Client: The target is a polymerase beta nucleotidyltransferase domain-containing protein from Gammaproteobacteria.

Target sequence: MLAPKIQTYINRLTEKSPEITAIWLIGSRANGNAKHDSDWDLLVFGNADTYKNVENDDSLHLDEVDLLIVIDDEFSKPYGNPKTGSLKKWEWNVNSESEATYKGVKWIPDLEAEMDSMPNMGQFFEQKIKAVRVY

Starting binder: GLSINEVIDDIAERVAARRAPSEETAERIREAAEEVKVVAAEAAEEVFGSAEAVNSDSVEKDDDGGYWFTPLEAEVMKRVDKKMGEAFSEVLNQ

Folding the sequences together gives this model.
């Protein structure tokens, strides 16, 4: 369930960029691990015009929204700190009209004796992370 | 979110706090972390085409002390992980 401010943001975004075909909530807010101050991570399926519309319109730059614009298979942030990726590398998989999964990689450090037997700081785990369609 | 460089610093502080027998050793751990950041920048240049990717605030720290990376960030972290193990264990084994 989206906060009213985020729903308002999505409405404004889709009004200004009618070519958007879908918006998915990803990250901690989609998988139930959000804290009160967690960002809203949105994966937006659009095109180059979508990217330019957001990049050039400061009213669409909300600090609490991490917006990733998907163009074909590649995605990136039109504002804020750089972030890029691809649907293929994230292993994006739509499971239903409202749910999808993508690959997260968790790294867990071993701060104790495991360094002595193997010169690695920790271990990597791949997990499927839930995404929820919100437009 | 955290950057990869901030993860390196966070781990250095956690290792120093848990394992360093003296403040001198803790400072050597922090110095080793700077060597790790050089490796991170080299890896980021290869994986992302830019060393500046190590400063992107996209990493989320989990409640269990682990960290979530995107697939490309994880490629950088594989080299960071190895270098941290080597560099910190060398300090602690002296």
């Amino acid at each position: 369930m989206l906060a009213p401010k985020i729903q308002t943001y999505i409405n404004r975004l889709t009004e200004k960029s009618p070519e958007i075909t879908a918006i998915w909530l990803i990250g901690s807010r989609a998988n139930g691990n959000a804290k009160h101050d967690s960002d809203w991570d949105l994966l937006v399926f659009g095109n180059a015009d979508t990217y330019k519309n957001v990049e050039n319109d400061d009213s669409l730059h909300l600090d609490e929204v991490d917006l990733l614009i998907v163009i074909d298979d590649e995605f990136s942030k039109p504002y804020g700190n750089p972030k890029t990726g691809s649907l293929k590398k994230w292993e994006w998989n739509v499971n239903s009209e409202s749910e999808a999964t993508y690959k997260g990689v968790k790294w867990i450090p071993d701060l104790e004796a495991e360094m002595d037997s193997m010169p690695n700081m920790g271990q990597f785990f791949e997990q499927k992370i839930k995404a929820v369609r919100v437009y | 979110g955290l950057s990869i460089n901030e993860v390196i610093d966070d781990i250095a502080e956690r290792v120093a706090a848990r394992r360093a027998p003296s403040e001198e050793t803790a400072e050597r751990i922090r110095e080793a972390a700077e060597e790790v950041k050089v490796v991170a920048a080299e890896a980021a240049e290869e994986v992302f085409g830019s060393a500046e990717a190590v400063n992107s605030d996209s990493v989320e720290k989990d409640d269990d002390g682990g960290y979530w990376f995107t697939p490309l960030e994880a490629e950088v972290m594989k080299r960071v992980d190895k270098k941290m193990g080597e560099a910190f264990s060398e300090v602690l084994n002296q």

Consultant: All structures and changes in binding here are predicted, not measured.

Client: Round one makes R18E and K78R in the binder. R18 touches target L111 and salt-bridges E112; K78 touches F124. Does this weaken or strengthen association?

Consultant: Neither, as predicted, so the start remains the running best. E18 loses the bridge, suggesting it is dispensable, while R78 still meets F124.

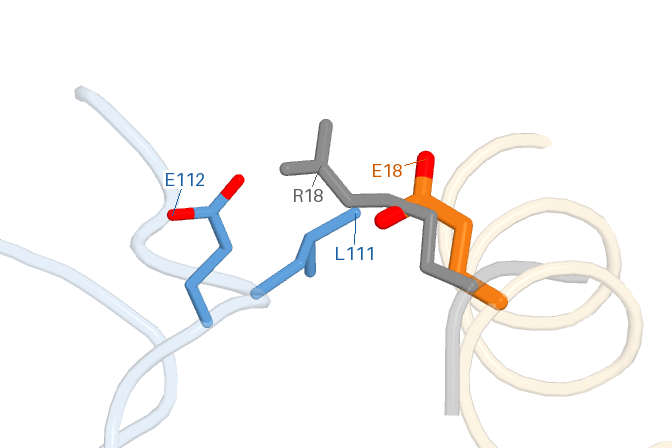
R18E beside target L111 and E112, with the old side chain gray, the new orange and target residues blue. Here and below, any dashes link polar atoms that lie close in one sampled model; the discussion ignores those that don't recur across predictions.

Client: Next come D81S and G85D. Binder D81 hydrogen-bonds target W107, N120, M121 and G122; G85 skims P119 through M121. A stronger binder or a weaker one?

Consultant: Equivalent, by prediction. S81 keeps fewer hydrogen bonds, while D85 settles against target P119 and M121, possibly compensating.

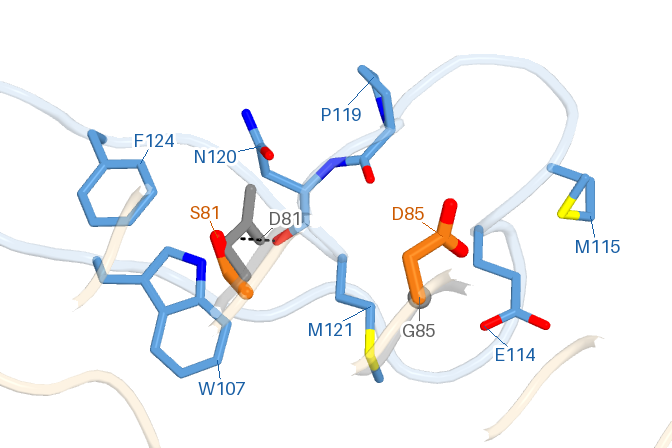
D81S and G85D near target W107, P119, N120 and M121.

Client: Binder I11 rests against target W107, P109, L111 and M121; G66 grazes K106 through P109. Would I11F with G66Y outcompete the running best?

Consultant: Plausibly not; they are predicted to be evenly matched. F11 keeps the same neighbors. Y66 reaches target K106 and I108, but binder D62 and D64 lose their bridges to K106, perhaps cancelling any gain.

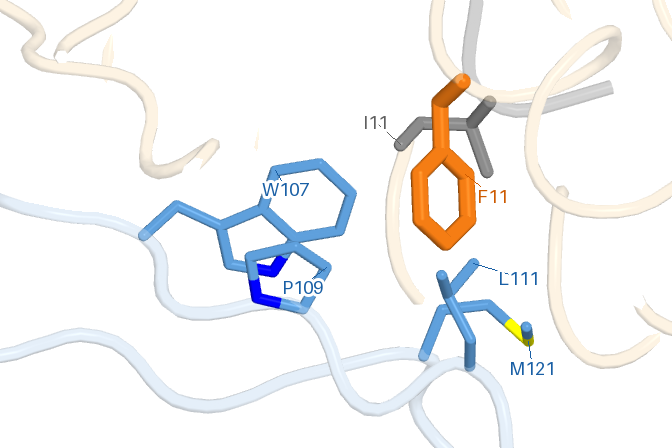
I11F with target W107, P109, L111 and M121.

Client: Binder Y67 pairs backbones with target W107 and lies against W107 and P109. How would Y67F fare alongside D81I, at the hydrogen-bonding aspartate?

Consultant: Likely on par, in the models. F67 keeps those contacts, so the hydroxyl seems optional. I81 gives up the hydrogen bonds but stays against target W107, M121 and F124, where a nonpolar group may suffice.

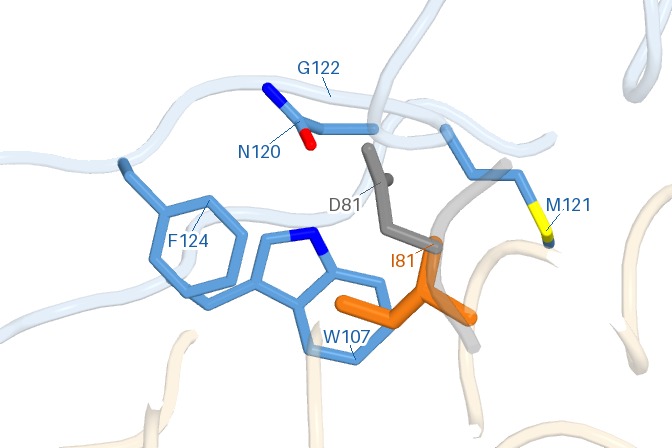
D81I among target W107, N120, M121 and F124.

Client: Binder P71 nestles against target K89, W90 and K103. If P71A went in with Y67R, replacing the ring beside P109, would the complex be more or less stable?

Consultant: Less stable, by prediction. R67 loses target P109, and A71 only skims its neighbors. Either loss of packing could be responsible.

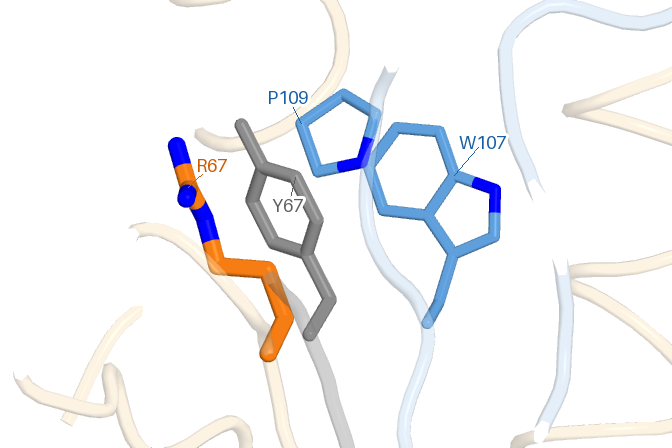
Y67R beside target W107 and P109.

Client: Binder R19 hydrogen-bonds the backbone of target L111 and E112. Does R19A, with P71K at that proline, weaken or strengthen association?

Consultant: It is predicted to weaken it. A19 has no lasting contact. K71 bridges target E91 but leaves K89 and W90 and approaches the like-charged K103, probably a poor trade.

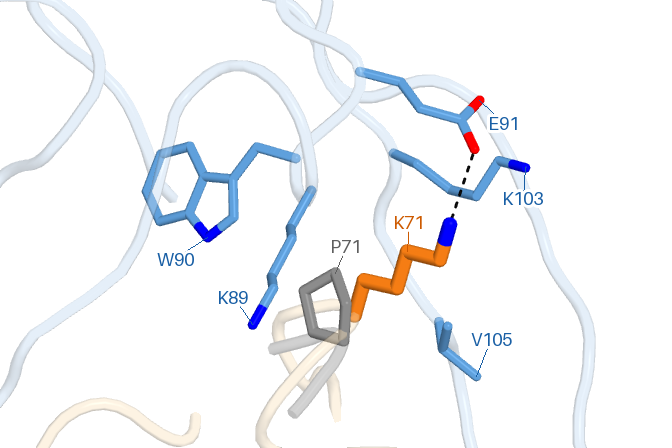
P71K among target K89, W90, E91 and K103.

Client: Binder M84 touches target W107 and M121; E86 brushes P119. Is M84F with E86K stronger or weaker?

Consultant: Neither; predicted binding is equivalent. F84 keeps both neighbors, suggesting room for either large nonpolar group. K86 makes no persistent contact.

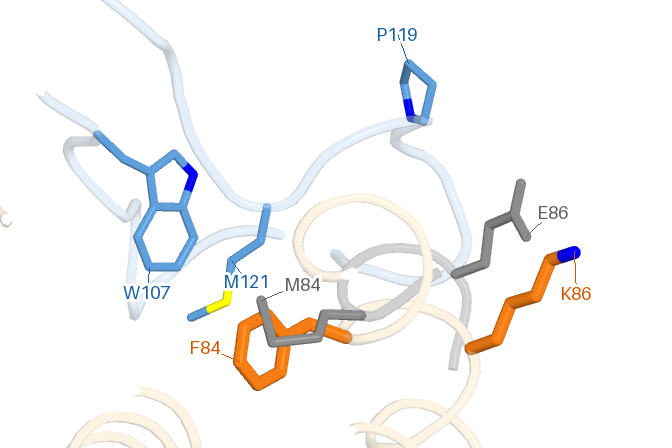
M84F and E86K near target W107, P119 and M121.

Client: Y67D and D81H change both the ring against target P109 and the aspartate bonded to W107. Would they outcompete the running best?

Consultant: No, they are predicted to lose heavily. D67 keeps only its backbone bond, H81 loses most hydrogen bonds, and binder M77 and M84 leave target W107. Since position 81 tolerated other edits, I suspect the missing ring, though histidine may contribute.

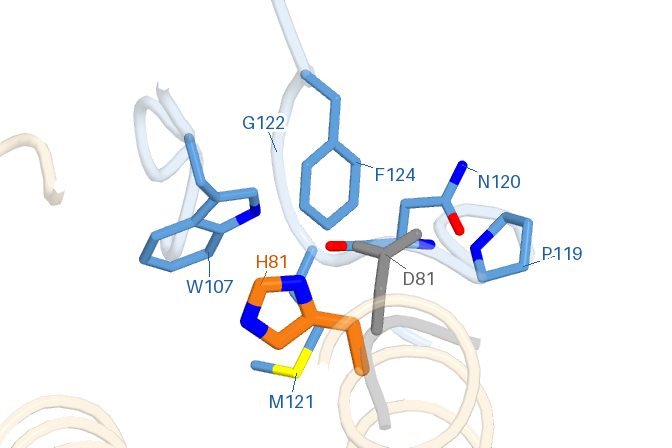
D81H among target W107, N120, M121 and F124.

Client: Binder D57 hydrogen-bonds target N81. How would D57T fare with P71D, at the proline against W90?

Consultant: Likely worse, as modelled. T57 loses that bond, and D71 hardly reaches target K89 or W90. Nearby lysines apparently cannot make an acid substitute for proline's fit.

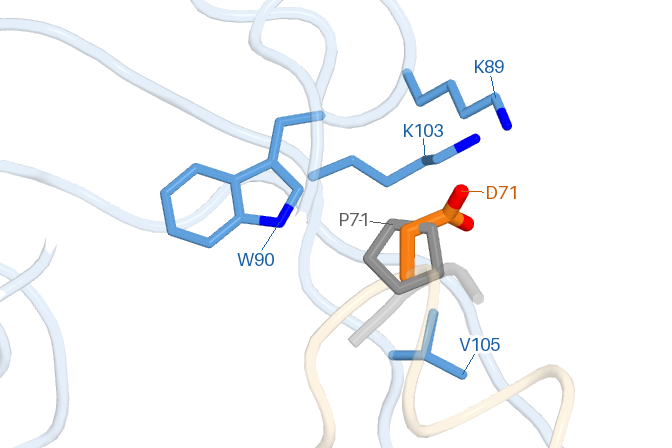
P71D near target K89, W90 and K103.

Client: With P71Q at that same site and E86Q at the glutamate brushing target P119, is the complex more or less stable?

Consultant: Less stable, the prediction says. Q71 retains only target K103, and binder L72 loses K89. Q86 still just brushes P119, which points toward the proline edit.

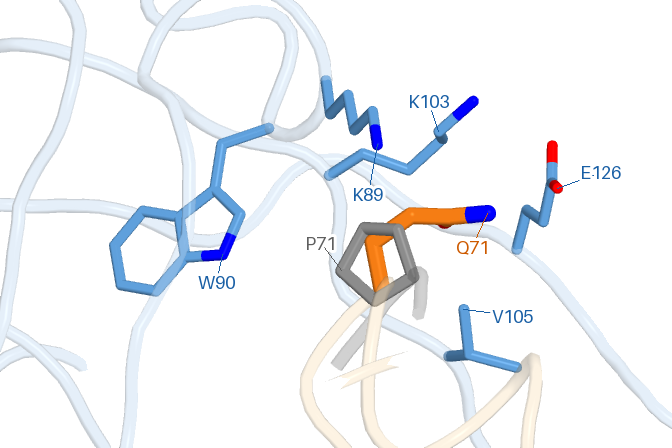
P71Q near target K89, W90 and K103.

Client: Binder F48 grazes target T84; T70 leans on W90. Do F48S and T70D weaken or strengthen association?

Consultant: They strengthen predicted association, and both carry forward in the running best. D70 keeps target W90 and adds a salt bridge to K83. That seems the likelier cause, as S48 remains peripheral, though neither edit is isolated.

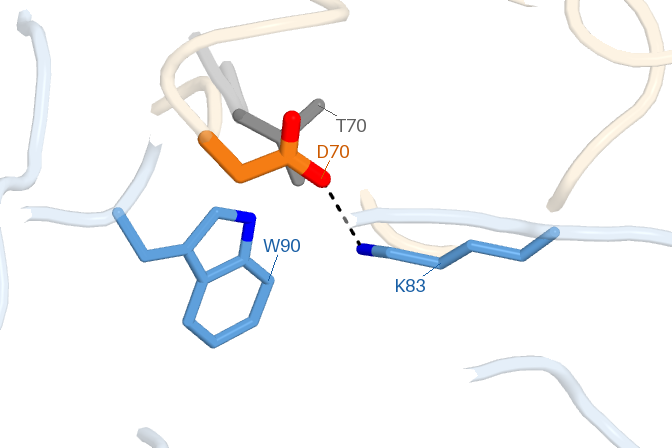
T70D with target K83 and W90.

Client: Binder D57 now sits near the like-charged target D66, and P71 still meets K89, W90 and K103. Is D57A with P71F stronger or weaker?

Consultant: Much weaker, by prediction. A57 removes that charge, but F71 loses target W90. Every replacement of P71 has reduced that contact, so proline's compact, rigid ring at the start of a helix probably matters.

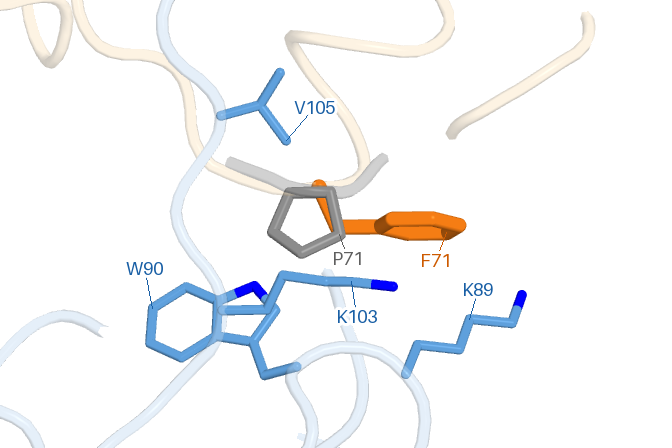
P71F near target K89, W90 and K103.

Client: Binder F69 pairs backbones with target V105 and rests on W107; E73 bridges K83. Would F69V with E73D outcompete the running best?

Consultant: No, it is expected to lose by a wide margin. The backbone bond and bridge survive, but V69 cannot reach target W107, and binder D70 leaves W90. Lost aromatic packing is the likelier culprit.

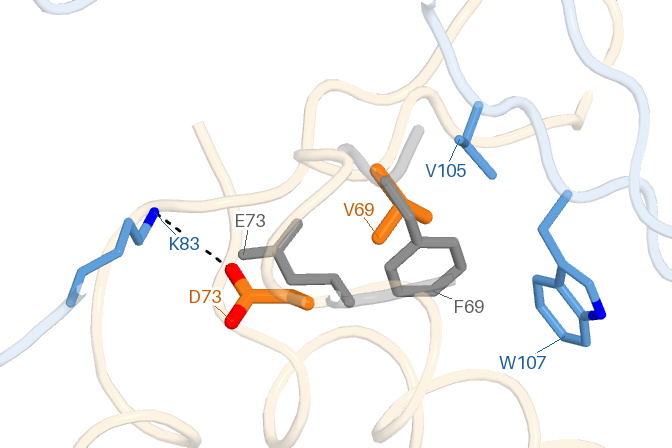
F69V and E73D with target K83, V105 and W107.

Client: Binder E60 skims target S28; L72 touches K89. How would E60W with L72E fare?

Consultant: Likely better, by prediction, and both join the running best. W60 lies across target G27, S28, N33 and I129. E72 keeps K89 and hydrogen-bonds W90 and the S86 backbone. Broader packing and new polar bonds could each help.

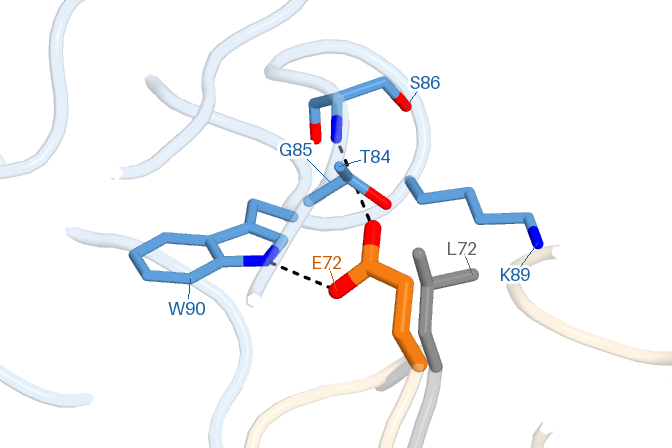
L72E among target G85, S86, K89 and W90.

Client: Binder D62 bridges target K106 and hydrogen-bonds N33; M77 touches W107 and F124. Would D62Y with M77D make the complex more or less stable?

Consultant: Far less stable, as computed. Y62 loses both polar links, while D77 leaves target W107 and puts a charge beside F124. Both look costly, and their shares are unknown.

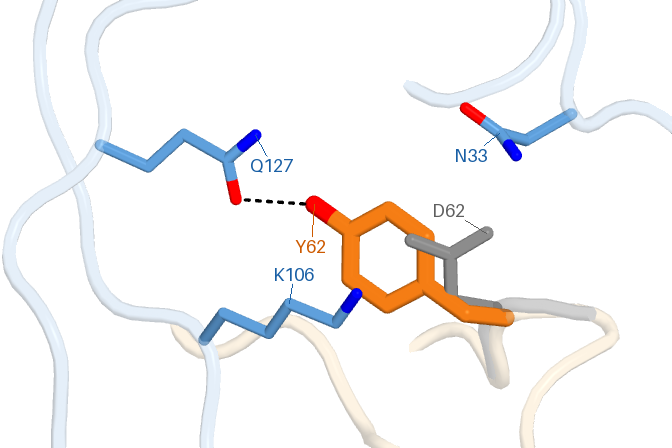
D62Y near target N33 and K106.

Client: Binder I11 now touches target W107 and P109; E86 has no lasting contact. Do I11V and E86S weaken or strengthen association?

Consultant: Neither, as predicted, so they are not kept. V11 holds both contacts and S86 merely brushes target P119. Position 11 appears tolerant of different nonpolar sizes.

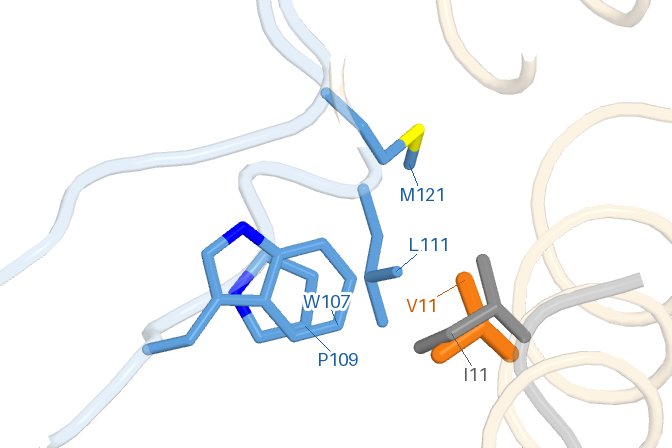
I11V near target W107 and P109.

Client: Which design is best overall?

Consultant: The one carrying F48S, T70D, E60W and L72E, predicted to bind far better than the start.

Final binder: GLSINEVIDDIAERVAARRAPSEETAERIREAAEEVKVVAAEAAEEVSGSAEAVNSDSVWKDDDGGYWFDPEEAEVMKRVDKKMGEAFSEVLNQ

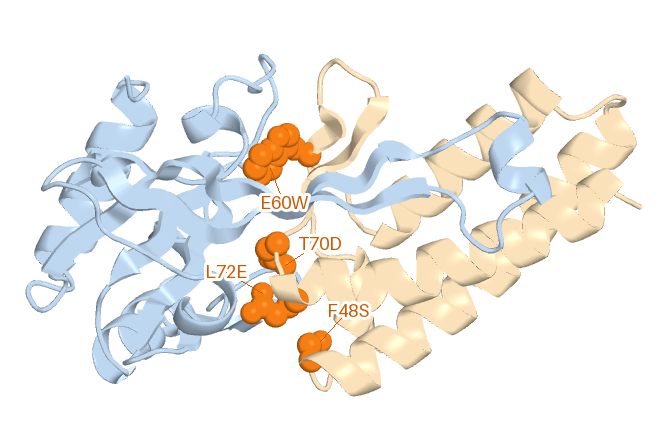
The final complex, with the target pale blue, the binder pale orange and side chains differing from the start as orange spheres.

Client: What does this target want from a binder?

Consultant: The predictions favor a binder strand paired with target V105 and W107, with aromatic rings at 67 and 69 and nonpolar side chains at 11, 77 and 84 around W107. They favor proline at 71 against target W90, acids at 62 and 70 facing K106 and K83, glutamate at 72 for hydrogen bonds, and tryptophan at 60 over G27 and S28.

Binder positions 18 and 86 look forgiving, and 81 accepts serine or isoleucine. The predictions argue against replacing P71, shrinking F69, or placing charge at 67 or 77. Because edits came in pairs, each single-position preference remains an inference.